Researcher: The target is the FAD-binding PCMH-type domain of Arabidopsis thaliana L-gulonolactone oxidase 2: STCRAANVAYPKTEAELVSVVAAATQAGRKMRVTTRYSHSITKLVCTDGTEGLFISTKFLNHTVQADATAMTMTVESGMTLRQLIVEAAKVGLALPYAPYWWGLTVGGMMGTGAHGSSLWGKGSAVHDYVTEIRMVSPGSVNEGFAKIRILSETTTPNEFNAAKVSLGVLGVISQVTFELQPM

The starting binder is a nanobody: QVQLQESGGGLVQAGGSLRLSCAASGTTYVIIFMGWYRQAPGKERELVASINLLGYTYYADSVKGRFTISRDNAKNTVYLQMNSLKPEDTAVYYCAVGALPGSITRDDTLYWGQGTQVTVSS

Where do they meet?

Modeller: With each chain numbered sequentially, CDR1 and CDR2 cover the target helix around Ala15 and Ser19, the framework meets target Val141 and Phe145, and CDR3 reaches target Glu143 and the strand containing Ile148. All structures and binding effects here are computed, not measured.

Researcher: What does the first swap, I32V, do to binding?

Modeller: Predicted binding improves, making this the running best. The shorter CDR1 side chain keeps target Ala15 and Val18 but leaves Ser19, while binder Val30 gains Ala15. Less bulk may let the loop settle against the helix.

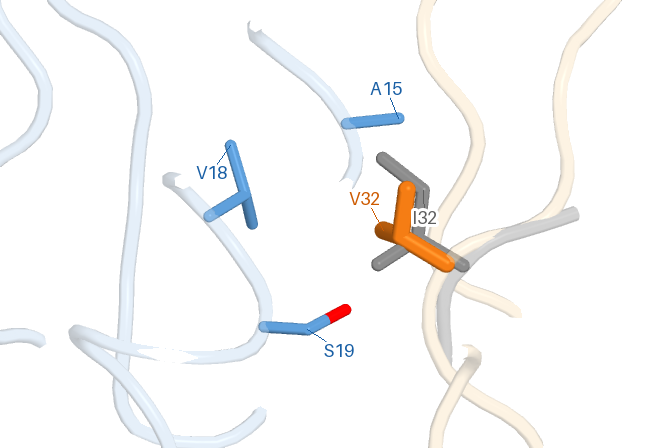
I32V near target Ala15, Val18 and Ser19, with the old side chain gray, the new orange and the target blue. Throughout, dashed lines are the polar contacts of just the one model drawn; the description keeps to bonds found in a majority of the models.

Researcher: Is F33L+Y56W beneficial?

Modeller: No, it is predicted to be highly detrimental. Phe33 in CDR1 rests on target Gly144, and Tyr56 in CDR2 on target Ala23. With both replaced, no reliable pose emerges, and neither swap can be blamed alone.

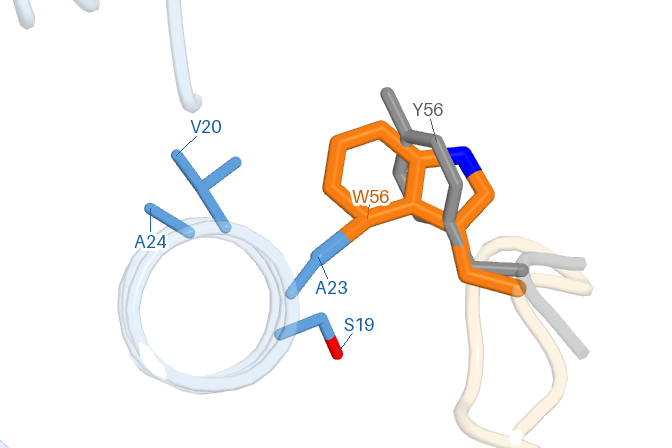
Y56W near target Ser19, Val20, Ala23 and Ala24.

Researcher: Which way does R106E+D107E move binding?

Modeller: Upward in the predictions, and both CDR3 swaps are kept. Arg106 only grazes target Ile150, whereas the Glu106 backbone hydrogen-bonds to target Arg134. Asp107 has no stable partner, but Glu107 lies along target Ile148, Arg149 and Ile150 and bonds to the Ile150 backbone, perhaps through its longer reach. Binder Ile104 also gains target Gln65, Thr74 and Arg134.

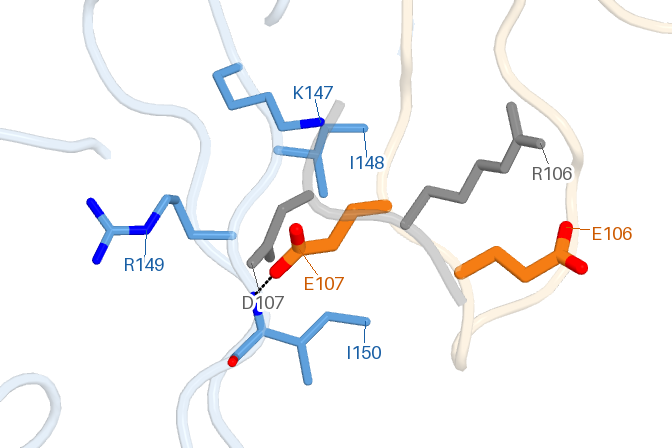
R106E+D107E beside target Lys147 through Ile150.

Researcher: Does L54Q+E106T gain binding?

Modeller: No, modelled binding falls far below the running best. Leu54 in CDR2 lies against target Glu16 and Ser19, and Glu106 bonds to target Arg134. The variant cannot be placed confidently. Making position 54 polar could be costly, but this step doesn't isolate that.

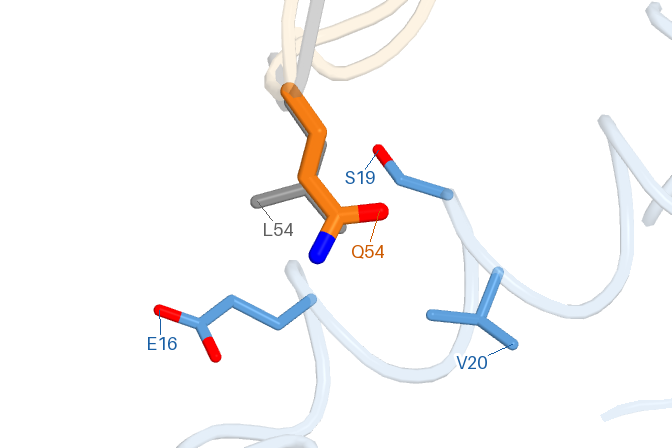
L54Q near target Glu16, Ser19 and Val20.

Researcher: Is L54F+L100K favourable?

Modeller: No, the prediction is strongly unfavourable, with no dependable pose. A ring replaces Leu54 against the helix, and a charge replaces Leu100 of CDR3, which touches target Glu14, Ala15 and Ile148. Either could upset the packing.

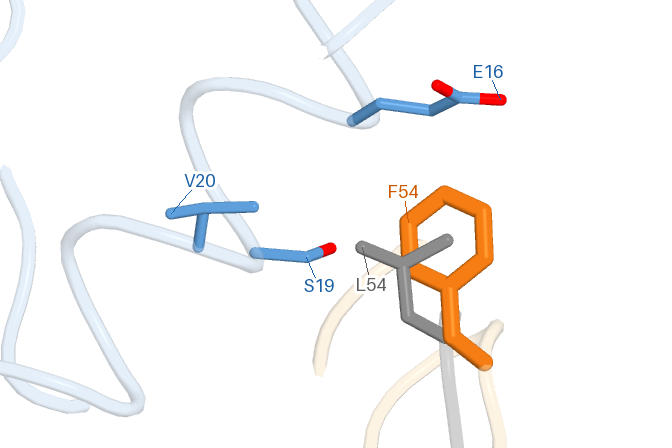
L54F laid onto the earlier pose, near target Glu16, Ser19 and Val20.

Researcher: Does L53Y+D108S impair binding?

Modeller: No, predicted binding improves, and both join the running best. In CDR2, Tyr53 keeps target Ala15, adds Glu16 and bonds through its backbone to Ser19. In CDR3, Ser108 gives up aspartate's salt bridge to target Lys147 but pairs backbone to backbone with Ile148, as neighbouring strands do. Binder Pro101 and Ser103 gain target Ile148 and Arg134 respectively, while binder Leu100 and Glu107 leave Ile148 and Glu106 loses its bond.

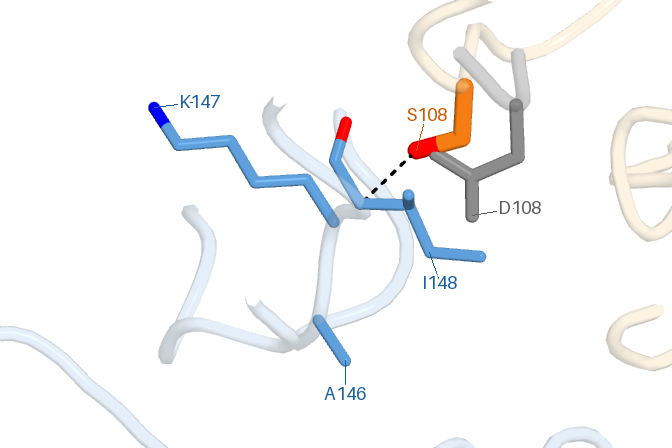
D108S beside target Ala146, Lys147 and Ile148.

Researcher: How would you characterise N52Y+S108E?

Modeller: Predicted binding suffers badly. Asn52 in CDR2 bonds to the target Ser19 backbone; tyrosine bonds to target Gly144 instead and spreads over Val18, Ser19 and Ala22. Glu108 loses serine's hold on target Ile148, and other CDR3 contacts go too. Those losses may outweigh the broader helix contact.

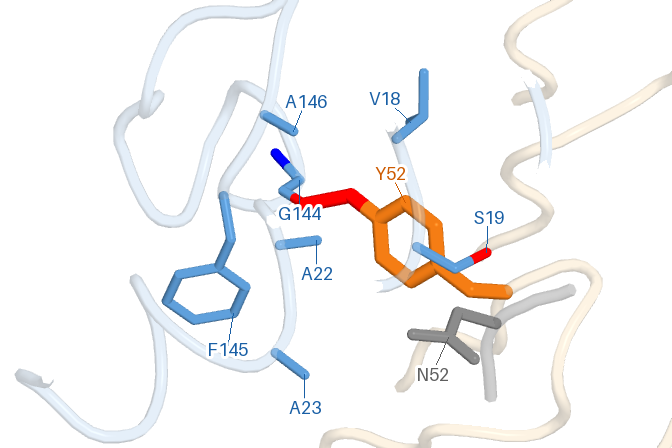
N52Y among target Val18, Ser19, Ala22 and Gly144.

Researcher: Can L54I+S108N be regarded as beneficial?

Modeller: No, it is predicted to be detrimental. Ile54 adds target Val20 to leucine's contacts. Asn108 touches target Lys147 and still bonds to Ile148, but the backbone pairing disappears, as does binder Pro101's contact there. That pairing may matter more than added packing.

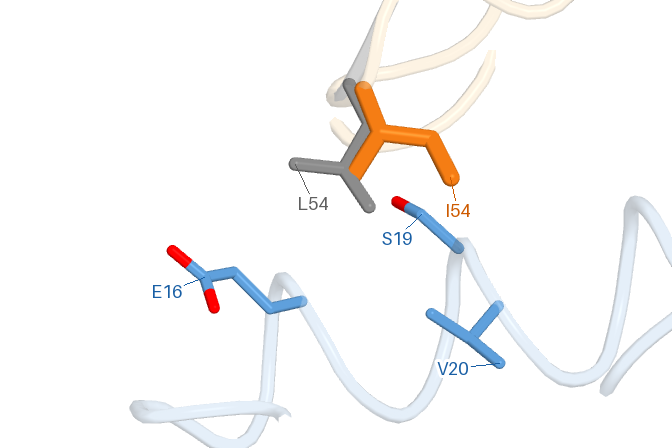
L54I near target Glu16, Ser19 and Val20.

Researcher: In which direction does N52D take binding?

Modeller: Steeply downward in the predictions, with no trustworthy pose. Aspartate matches asparagine in size but lacks its amide donor for the target Ser19 backbone. It also brings a charge to a largely nonpolar patch, which may be the greater problem.

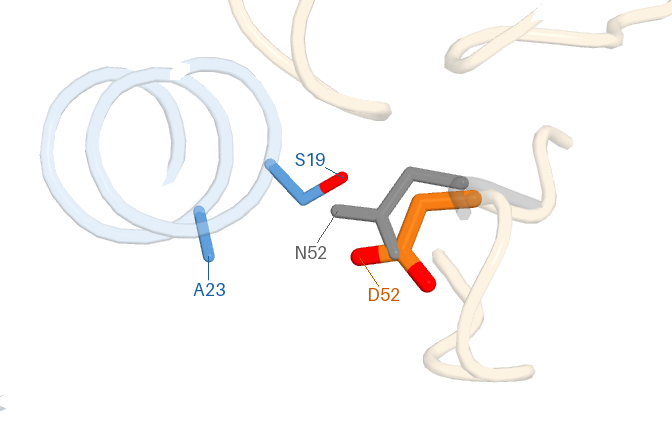
N52D laid onto the earlier pose, near target Ser19 and Ala23.

Researcher: Is Y53T a gain-of-binding variant?

Modeller: No, it is expected to lose much of its binding. Tyr53 covers target Ala15 and Glu16 and bonds to Ser19, whereas threonine merely brushes Ser19. Binder Val30 also leaves Ala15. Threonine seems too short to cover this end of the helix.

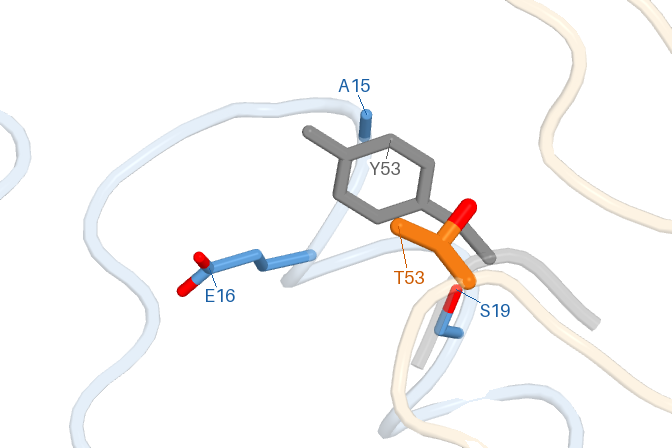
Y53T near target Ala15, Glu16 and Ser19.

Researcher: Is T105I+L110G a favourable change?

Modeller: No, it is computed to be very unfavourable. In CDR3, position 105 goes from skimming target Glu132 and Ile150 to skimming Asn142, and Gly110 loses leucine's contact with target Glu143. The pose shifts, breaking framework Tyr37's bond to target Val141 and Leu47's contact with target Phe145. Glycine may loosen the loop's base, though either swap could contribute.

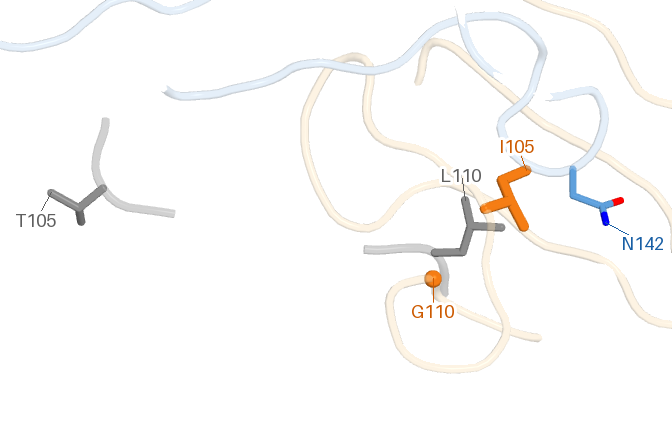
T105I+L110G near target Asn142, with the old binder laid onto the new pose.

Researcher: Does L100F impair binding?

Modeller: Yes, predicted binding is severely impaired. The ring keeps target Glu14 and Ala15 and adds Ile148, but binder Pro101 loses its contact with that residue and Ser108 its backbone pairing. The extra bulk may displace its neighbours.

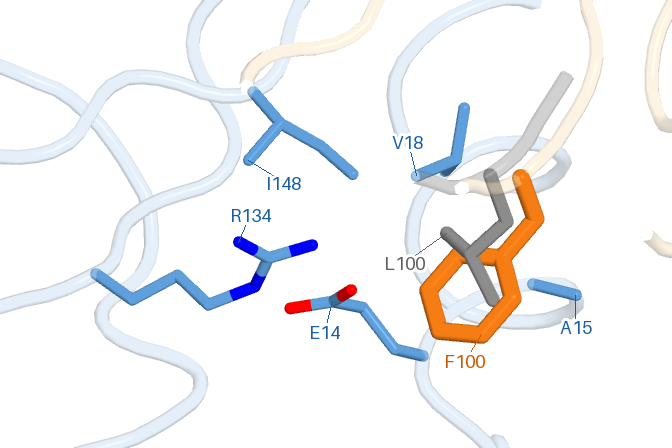
L100F among target Glu14, Ala15, Val18, Arg134 and Ile148.

Researcher: What is the effect of L100E?

Modeller: Modelled binding suffers greatly. Glutamate loses leucine's contacts with target Glu14 and Ala15, perhaps repelled by Glu14. Binder Glu107 also loses its bond to the target strand, and Ser108 its backbone pairing.

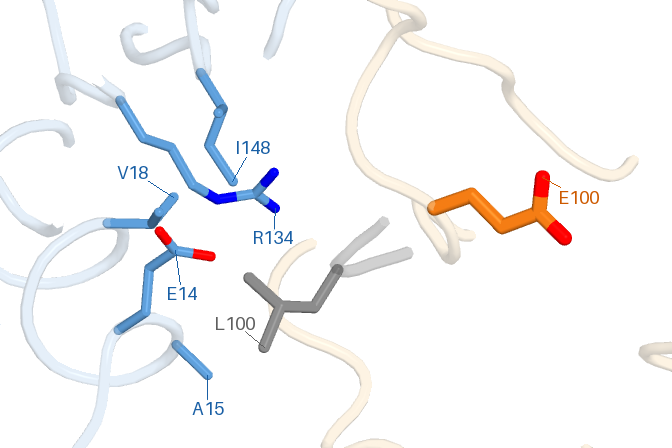
L100E among target Glu14, Ala15, Val18, Arg134 and Ile148.

Researcher: Does Y53N+I104W benefit binding?

Modeller: No, it is predicted to be detrimental. In CDR3, Trp104 extends isoleucine's contact with target Thr74 to Val64 and Gln65. Asn53 bonds to target Ser19 but gives up Ala15 and Glu16. That echoes Y53T, though this step cannot separate the swaps.

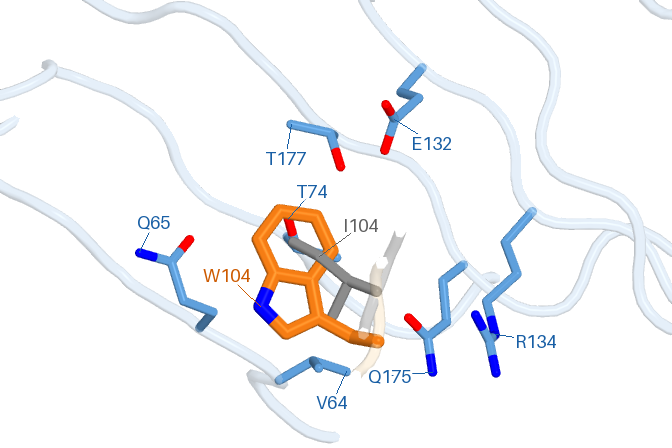
I104W near target Val64, Gln65, Thr74 and Arg134.

Researcher: Which way does binding go with N52L+T105S?

Modeller: Predicted binding rises, and this becomes the running best. Leu52 trades asparagine's hydrogen bond for packing across target Ser19, Ala22 and Ala23, whose alanine methyls suit leucine. The backbone of binder Leu54 now bonds to Ser19. Ser105 turns threonine's glancing contact with target Glu132 into a hydrogen bond, while binder Leu100 leaves target Glu14. Either swap could supply the gain.

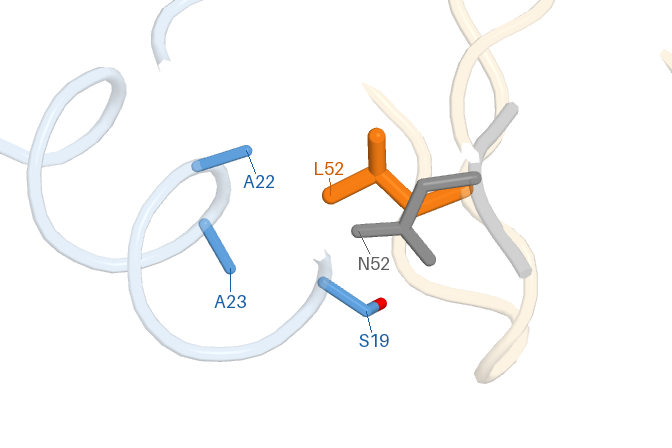
N52L against target Ser19, Ala22 and Ala23.

Researcher: Should G98M count as a gain?

Modeller: No, predicted binding is about the same, so the running best keeps glycine. Gly98 in CDR3 has no lasting contact, and methionine only grazes target Val18, Glu143, Gly144 and Ala146. There seems to be room here, but little to grip.

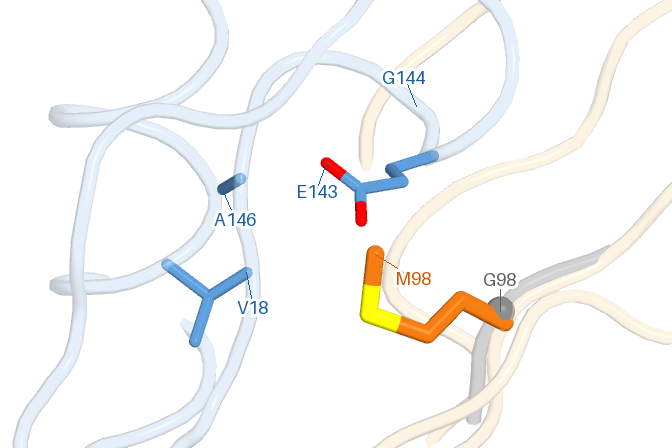
G98M near target Val18, Glu143, Gly144 and Ala146.

Researcher: Is L100F favourable on this running best?

Modeller: No, the prediction is again strongly unfavourable. Phe100 exchanges leucine's contact with target Ala15 for Val18 and Ile148. Binder Pro101 gains a backbone bond to target Arg134 but again loses Ile148, suggesting that the two rings compete for space.

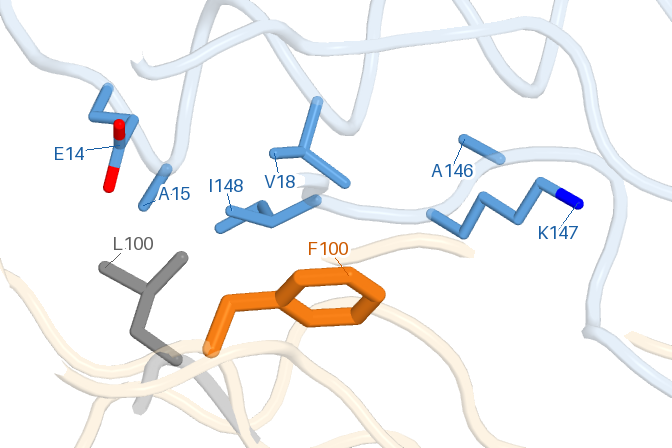
L100F near target Ala15, Val18 and Ile148.

Researcher: Does L52F+E107D impair binding?

Modeller: Yes, predicted binding drops sharply. Phe52 retains only target Ala22, and the shorter Asp107 keeps its bond to target Ile150 but stops packing against Arg149 and Ile150. Binder Leu54 and Ser105 lose their hydrogen bonds too. Excess bulk at 52, insufficient reach at 107, or both could explain it.

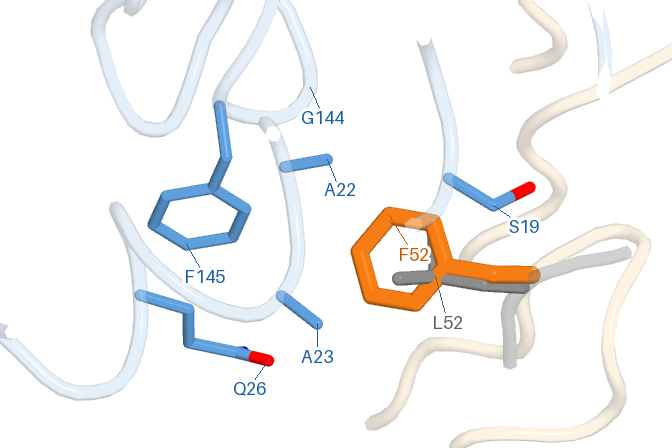
L52F near target Ser19, Ala22, Ala23 and Gln26.

Researcher: Which design is best overall?

Modeller: The one carrying I32V+N52L+L53Y+T105S+R106E+D107E+D108S. Its modelled interface is confident, and it is predicted to bind far better than the start: QVQLQESGGGLVQAGGSLRLSCAASGTTYVIVFMGWYRQAPGKERELVASILYLGYTYYADSVKGRFTISRDNAKNTVYLQMNSLKPEDTAVYYCAVGALPGSISEESTLYWGQGTQVTVSS

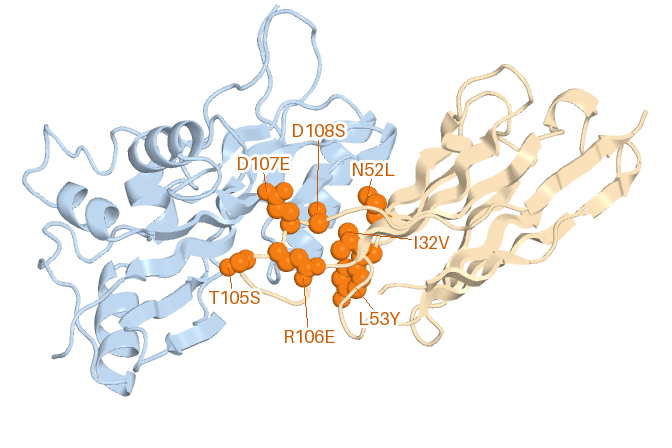
The final complex, with the target pale blue, the binder pale orange and the changed side chains as orange spheres.

Researcher: What does this target want from a binder?

Modeller: Along the target helix from Ala15 to Ala23, the predictions favour closely fitted, mostly hydrophobic side chains: binder Val32, Leu52, Tyr53, Leu54 and Leu100. Along the strand from target Ile148 to Ile150, they favour a small Ser108 that permits backbone pairing and a long Glu107, with binder Ser105 bonding to nearby target Glu132. Binder Phe33, Tyr37, Leu47 and Leu110 hold the target stretch from Val141 to Phe145.

Single swaps argue against aspartate at binder position 52, threonine at 53, and phenylalanine or glutamate at 100. Paired swaps, less conclusively, argue against rings at 52, replacing Leu54, enlarging Ser108 and putting glycine at 110. Added contacts are not predicted to pay when they cost the backbone pairing with target Ile148.